# Designing a minibinder against an eel Rieske protein

The target is a Rieske domain-containing protein from the European eel, Anguilla anguilla. Its binding site consists mostly of loops and strands, with histidines, prolines, aromatic residues and several lysines.

Target sequence: MSAEDKAEAPSSASPPPSSYFIGKKDEIIEAGRVTKLVNNREVLVLHHDGVFHAMDMRCYHSGGILFYGDIEEFNGRLCIVCPWHKYKITLAEGEGLYQSVDPKEKPPKPRWRSKGVKQRIHRAIEVDDDIFVEFNDTPGPIESDVYQTESFRARARAKLEKPPVNTTKK

Starting binder, a helical design of 85 residues: SLREDIIELMEEADTTYNVIKNGSEYVKELIKLFKSKYDTIMSMIDDLEEEDEEEDIKFAKKARKKMRRRNVVVLIILYILVFLQ

Structure prediction before any mutation:
């Protein structure tokens, strides 16, 4: 591995043709995460414990801003927790994790369950000092897809720009 | 829809609540589970009220009242558990 300038693309390596540039590796590691609109899709890219993860930025449940979500482990699975309603999404699969109890089970014990894949997970690709995203094109619908329209983003932007009316309400 | 999601989560919370009331060796874990669902439900109810639709506000007020009553019962049970056990 040569000591060439890490800020530039390698002369012999290139990202897949269907991937999109997100940012510099070291900048994303320092910030922890980044969000970017690429090819009409709002993507969250985050770094955790040496691993880059990419996913739809808006939570499958109600379009919550996963960029502000905490990374936590539940039932041995690493998740991002949506700050709006605390929905837990596995980083590797995009599964919605939750707990429930079956009252017919004896004893009725809380158990971790999955709603299945609800959030579209994309592939983060490191090429030298650059991070790219290759979109997951698994046929849909996957629930997070509904928030990947310009009309949704326009509504979300308009909502954020309005002054709060009364933020002390509980 | 957000209303449908609230209804579904309230049904899950009611199931947990009823198991707590009937007694369980997992009651402490079940109380934590109920509290988690309660907090999420109340947050979703707050969001629904901001939609400013008359039917949503009516539903939200009813749902909030029901959940607050359930929460009071769960807190009483927790107090008894801590005091007795």
């Amino acid at each position: 591995m040569s000591a060439e300038d890490k800020a530039e693309a390698p002369s012999s390596a290139s990202p897949p043709p269907s991937s999109y540039f997100i940012g510099k590796k070291d900048e994303i590691i320092e910030a922890g995460r980044v969000t970017k609109l690429v090819n009409n899709r709002e993507v969250l890219v985050l770094h955790h414990d040496g691993v880059f993860h990419a996913m739809d930025m808006r939570c499958y449940h109600s379009g919550g801003i996963l960029f502000y979500g905490d990374i936590e482990e539940f039932n041995g699975r690493l998740c991002i927790v949506c700050p709006w309603h605390k929905y837990k999404i596995t980083l590797a699969e995009g599964e919605g994790l939750y707990q429930s109890v079956d009252p017919k089970e004896k004893p009725p014990k809380p158990r971790w369950r999955s709603k299945g894949v609800k959030q579209r997970i994309h592939r983060a690709i490191e090429v030298d000092d650059d991070i790219f995203v290759e979109f997951n094109d698994t046929p849909g619908p996957i629930e997070s897809d509904v928030y990947q329209t310009e009309s949704f983003r326009a509504r979300a932007r308009a909502k954020l720009e309005k002054p709060p009316v009364n933020t002390t309400k509980k | 829809s957000l209303r449908e999601d609230i209804i579904e989560l309230m049904e899950e919370a009611d199931t947990t609540y009823n198991v707590i009331k009937n007694g369980s060796e997992y009651v402490k874990e079940l109380i934590k589970l109920f509290k988690s669902k309660y907090d999420t439900i109340m947050s979703m109810i707050d969001d629904l009220e901001e939609e400013d639709e008359e039917e949503d506000i009516k539903f939200a007020k009813k749902a909030r009242k029901k959940m607050r009553r359930r929460n009071v019962v769960v807190l009483i049970i927790l107090y008894i558990l801590v005091f007795l056990q």

Nothing here is measured in an assay: the structures and all effects on binding are a model's predictions. Each mutant is made from, and compared with, the best design so far, which we call the parent sequence. Mutations always refer to the binder.

## 1. E29R/L33T

Q: In binder helix 2, E29 grazes target P110, and L33 rests against target Q99 and S100. Is E29R/L33T a neutral change as far as binding goes?

A: No, it is predicted to be highly detrimental. The mutant cannot be placed reliably on the target. Threonine may be too short to replace leucine, but the charge reversal could equally be responsible.

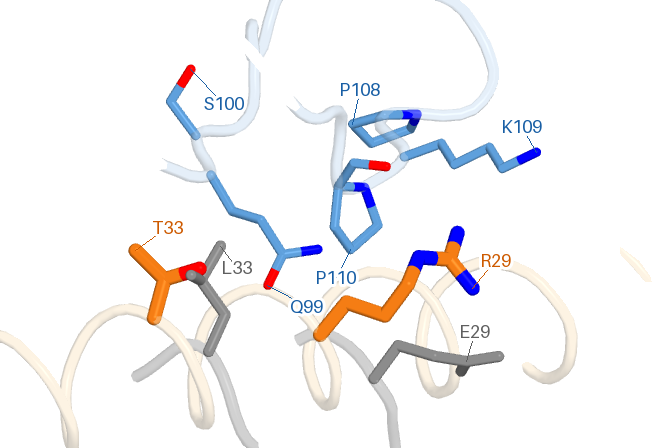
E29R/L33T laid onto the parent's pose near target Q99, S100 and P110, with old side chains gray, new ones orange and target residues blue. In every panel, a dashed line is a polar contact in that particular model; some don't hold up in repeat predictions, and the text doesn't count them.

## 2. E25D

Q: E25, in a binder loop, just brushes target P107. Does E25D cost us anything in binding?

A: Yes, much of the predicted binding is lost. The shorter D25 has no lasting contact, and target P110 exchanges binder Y26 for binder L33. These small shifts hardly explain so large a loss.

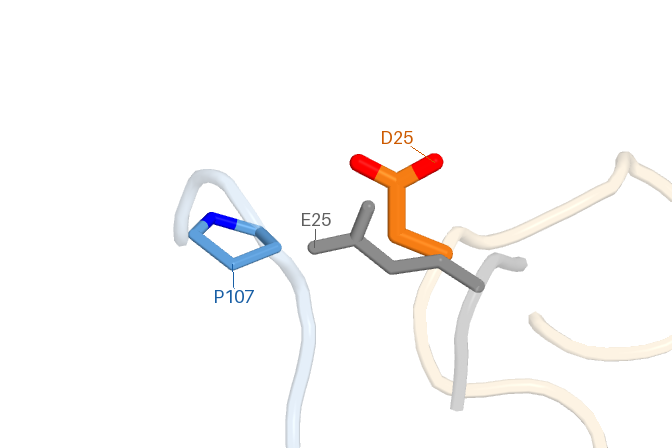
E25D beside target P107.

## 3. L30Y

Q: Binder L30, in helix 2, lies against target V101 and P110. How would you rate L30Y: helps, hurts, or neutral?

A: It hurts predicted binding badly. No dependable arrangement of the complex emerges. Tyrosine's rigid ring and polar hydroxyl may fit poorly between these nonpolar target residues.

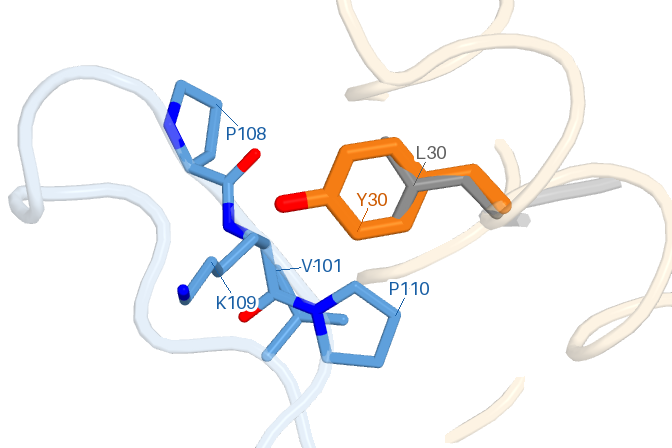
L30Y with target V101, P108, K109 and P110.

## 4. L30F

Q: Take the same leucine, still against target V101 and P110. After L30F, how well does this binder bind?

A: Less well than before, the model predicts. F30 keeps both partners and adds target P108 and K109, but binder V19, Y26 and L33 lose target V101, P110 and S100, respectively. Both aromatic mutants suggest that extra bulk here displaces the neighbors.

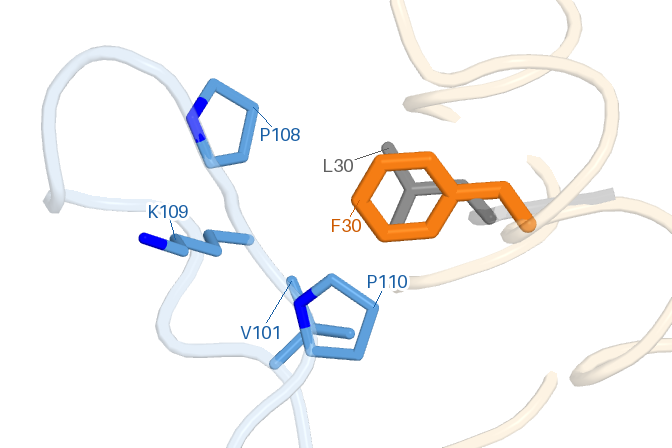
L30F with target V101, P108, K109 and P110.

## 5. T40S

Q: Further along helix 2, binder T40 leans on target H85. Gain, loss or no change from T40S?

A: A predicted gain, and T40S enters the parent sequence. S40 hydrogen-bonds to the backbone of target H85, although binder V19 loses target V101. Dropping threonine's methyl group probably lets the hydroxyl approach that backbone.

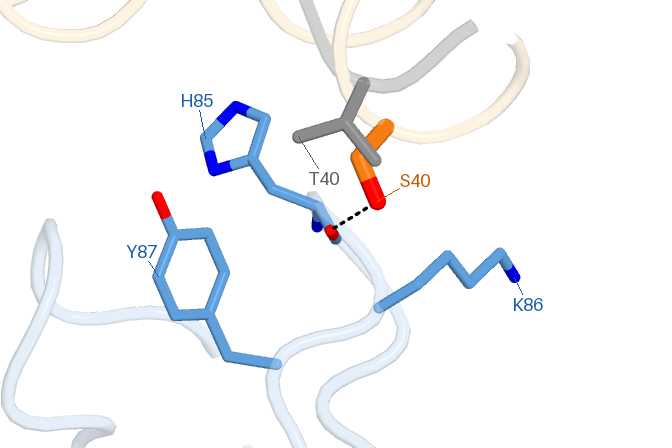
T40S with target H85, K86 and Y87.

## 6. D5N

Q: Binder D5, in helix 1, hydrogen-bonds to target H61. So if I introduce D5N, does binding go down?

A: Yes, predicted binding drops sharply. Yet N5 keeps a hydrogen bond to H61 and rests against it, while binder V19 and E25 pick up target V101 and P107, respectively. The contacts alone don't explain this. Perhaps a charged carboxylate suits the histidine better than a neutral amide does.

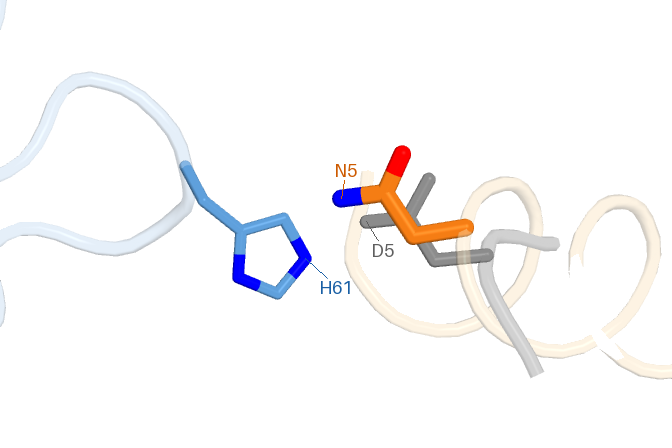
D5N beside target H61.

## 7. E12Q/T15I

Q: In helix 1, binder E12 has no consistent partner, while T15 touches target P103. Is E12Q/T15I a neutral change for binding?

A: No, it is predicted to be beneficial, and both mutations are carried forward. Q12 skims target Y98, Q99 and S100. I15 covers target V101 as well as P103, while binder L30 gives up V101. Isoleucine plausibly suits this nonpolar patch, but neither mutation is tested alone, so we cannot assign the credit.

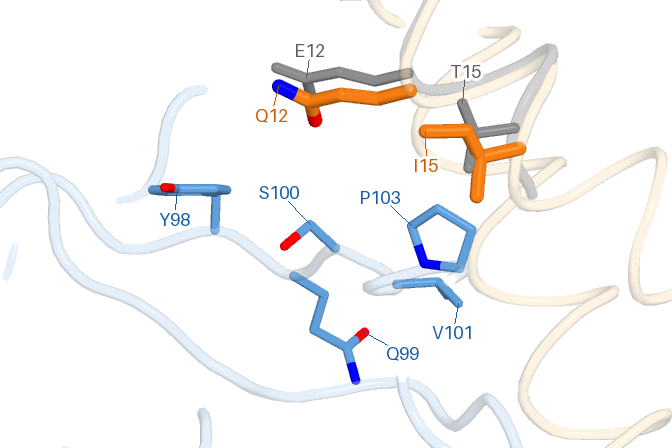
E12Q/T15I with target Y98, Q99, S100, V101 and P103.

## 8. S43R

Q: Binder S43, in helix 2, sits against target H85. Does S43R cost us anything in binding?

A: No, it gains predicted binding and joins the parent sequence. R43 lies along target H85 and K86 and hydrogen-bonds to the backbone of target P83. Arginine's reach apparently outweighs the drawback of bringing its positive charge near that of K86.

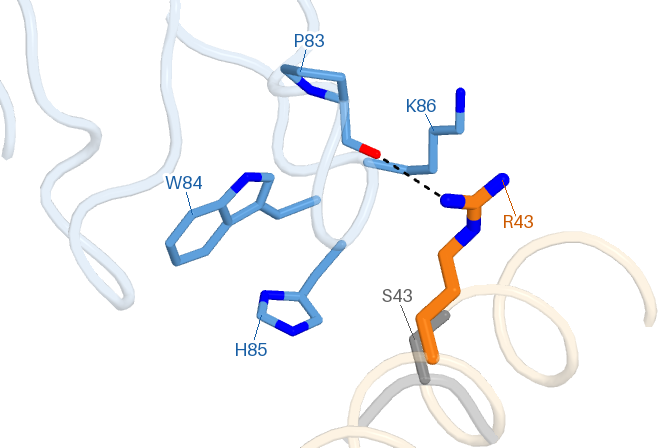
S43R with target P83, W84, H85 and K86.

## 9. Y79S

Q: Binder Y79, in helix 3, makes no persistent contact with the target. Does Y79S help, hurt, or come out neutral?

A: About neutral in the prediction, so the parent sequence stays. S79 also stays clear of the target, which probably explains why removing a whole ring matters so little.

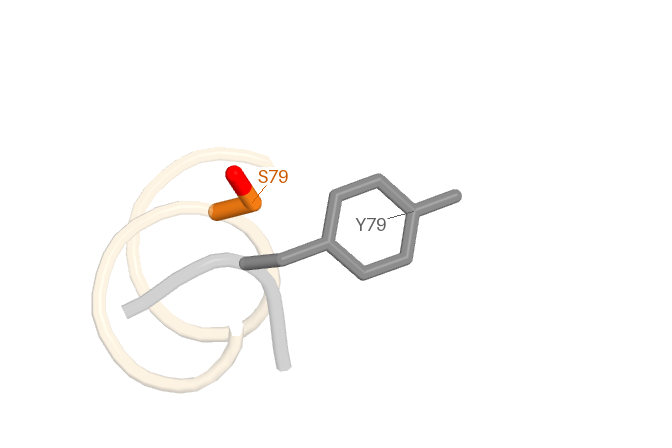
Y79S, with no target residue close enough to draw.

## 10. D47P

Q: Binder D47, in helix 2, hydrogen-bonds to target H85. After D47P, how well does this binder bind?

A: It is expected to bind far less well. The model finds no convincing bound position. Proline removes the carboxylate and lacks the backbone NH that a helix uses, so it may disrupt both the contact and the helix.

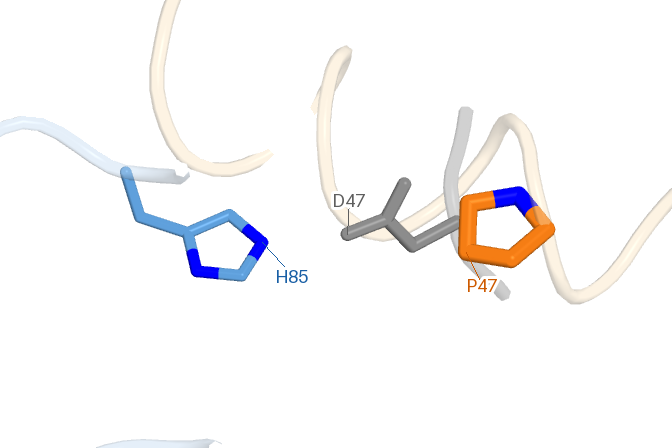
D47P laid onto the parent's pose beside target H85.

## 11. S40N

Q: Binder S40, in helix 2, hydrogen-bonds to the backbone of target H85. Gain, loss or no change from S40N?

A: A large predicted loss, which leaves the binder's placement uncertain. Asparagine can also form hydrogen bonds, but serine outperforms both it and threonine, suggesting that space here is tight.

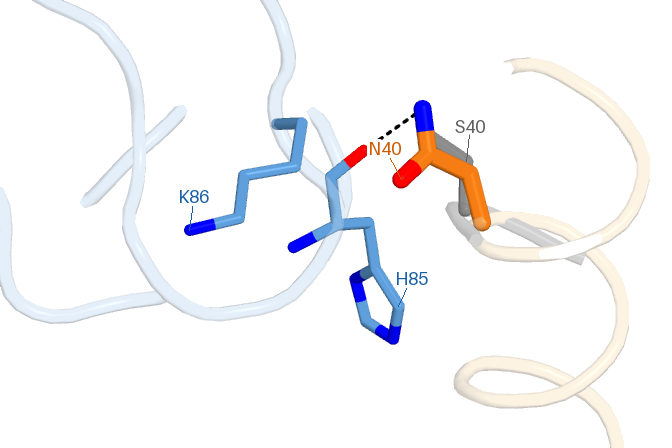
S40N with target H85 and K86.

## 12. I57R

Q: Binder I57, in helix 3, has no regular partner on the target. If I introduce I57R, does binding go down?

A: No, computed binding holds roughly steady, and the mutation is not kept. R57 finds no stable partner either, so its added charge probably has little to act on.

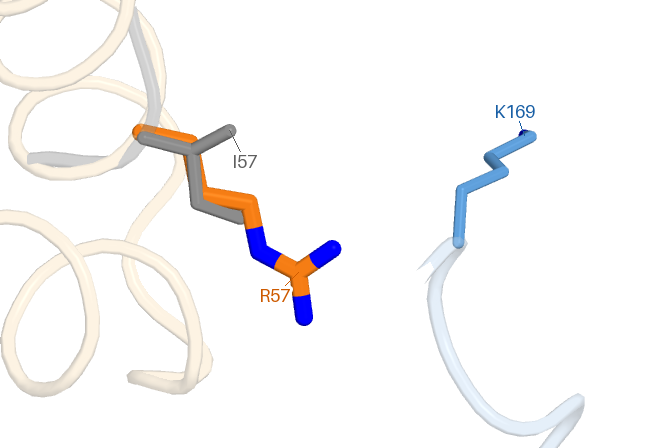
I57R with target K169.

## 13. M44H

Q: Binder M44, in helix 2, nestles against target H61 and H85. Is M44H neutral as far as binding goes?

A: No, the model finds it strongly detrimental. H44 touches target H61, H85 and Y87 and hydrogen-bonds to H61 and Y87, but a salt bridge between binder E51 and target K159 disappears. New hydrogen bonds apparently cannot replace methionine's flexible, nonpolar fit.

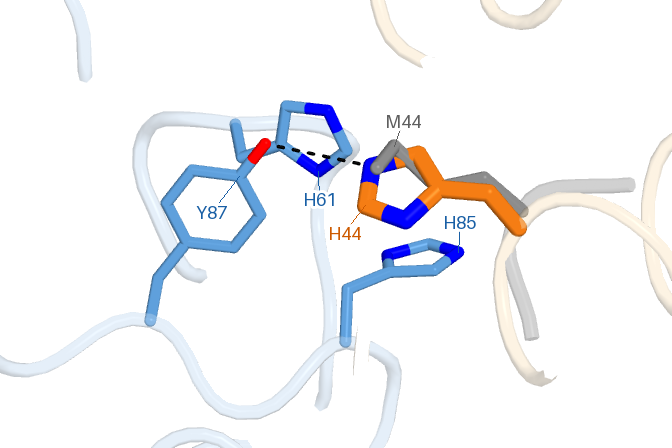
M44H with target H61, H85 and Y87.

## 14. L9F

Q: Binder L9, in helix 1, only just reaches target Y87. Does L9F cost us any binding?

A: Yes, predicted binding falls. F9 makes fuller contact with Y87, but binder E51 loses its salt bridge to target K159. The larger ring may shift the binder, improving one contact at the expense of another.

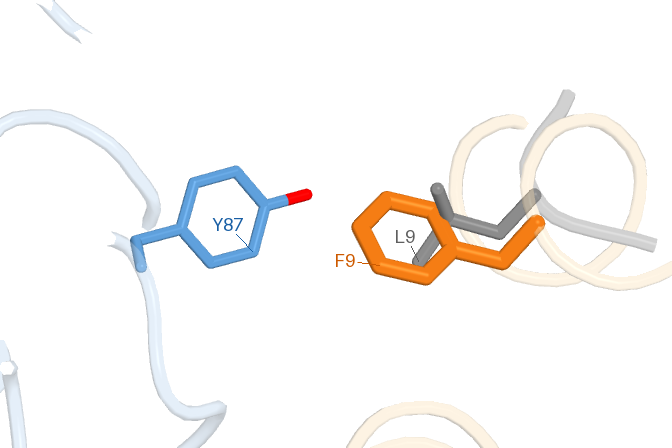
L9F beside target Y87.

## 15. R43E

Q: Binder R43, in helix 2, hydrogen-bonds to the backbone of target P83 and lies against target H85 and the like-charged K86. How would you rate R43E: helps, hurts, or neutral?

A: It hurts severely in the prediction. E43 merely grazes target W84 and H85, and the backbone bond is gone. Glutamate could in principle attract K86, but arginine's length and ability to donate hydrogen bonds seem to matter more.

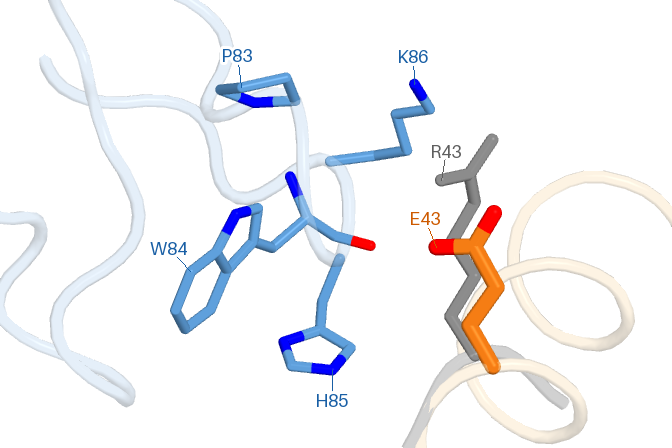
R43E with target P83, W84, H85 and K86.

## 16. M44S

Q: Return to binder M44, in helix 2, against target H61 and H85. After M44S, how well does the binder bind?

A: Far less well, according to the model. S44 retains only a faint touch on H85, and the bridge from binder E51 to target K159 is lost. Serine is probably too small to fill the space. Together with M44H, this suggests a need for a long, nonpolar side chain.

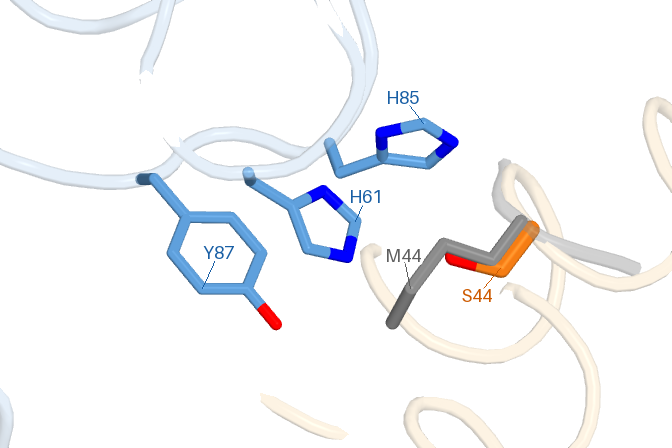
M44S with target H61, H85 and Y87.

## 17. Q12R/E51K

Q: Binder Q12, in helix 1, lightly touches target Y98 and Q99, while E51, in a binder loop, forms a salt bridge with target K159. Gain, loss or no change from Q12R/E51K?

A: A heavy predicted loss, with no trustworthy structure for the complex. Lysine at binder position 51 would replace attraction to K159 with repulsion. That is a plausible cause, but Q12R may also contribute.

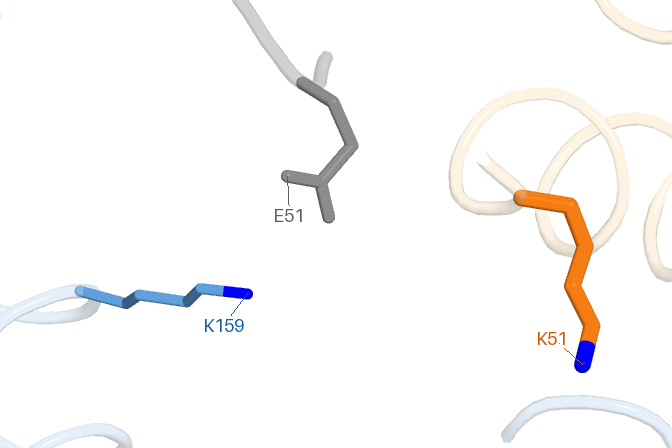
E51K laid onto the parent's pose beside target K159.

## What this target wants from a binder

The best design carries E12Q/T15I/T40S/S43R. It is predicted to bind far better than the starting design, and its interface is modelled with confidence.

Final sequence: SLREDIIELMEQADITYNVIKNGSEYVKELIKLFKSKYDSIMRMIDDLEEEDEEEDIKFAKKARKKMRRRNVVVLIILYILVFLQ

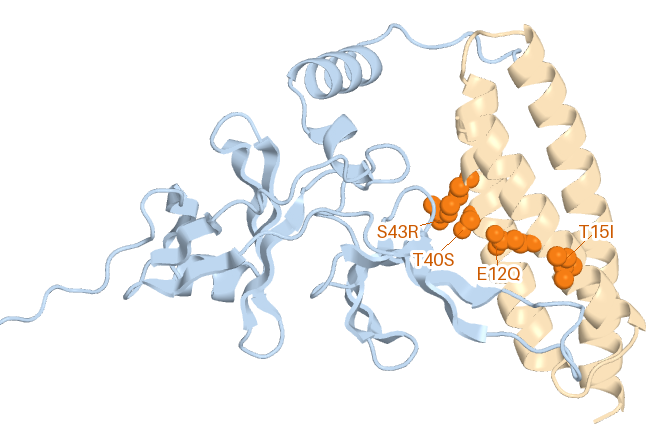
The final complex, with the target pale blue, the binder pale orange and the side chains that differ from the start as orange spheres.

The predictions favor a binder whose helix 2 fits closely around target H85. That means a small hydroxyl at position 40 for the H85 backbone, a long hydrogen-bond donor at 43 for the P83 backbone, a flexible nonpolar residue at 44 against H61 and H85, and aspartate rather than proline at 47. In helix 1, they favor aspartate over its amide at position 5, facing target H61.

Along the target's stretch from Q99 to P110, the favored design relies mostly on packing. Binder I15 meets target V101 and P103, V19 meets P108, Y26 meets P107 and K109, L30 meets P110, and L33 meets Q99 and S100. Binder K37 adds a hydrogen bond to the backbone of target Q99. Glutamate is preferred to aspartate at binder position 25 for unclear reasons, and binder E51 looks worth keeping opposite target K159, though no mutant isolates its effect.

The predictions argue against aromatic rings at binder positions 9 and 30, side chains larger than serine at 40, an acid at 43 and polar replacements at 44. The helix 3 mutations at 57 and 79 make little difference. Added contacts can accompany weaker predicted binding, so judge each mutation by what the rest of the interface gives up as well.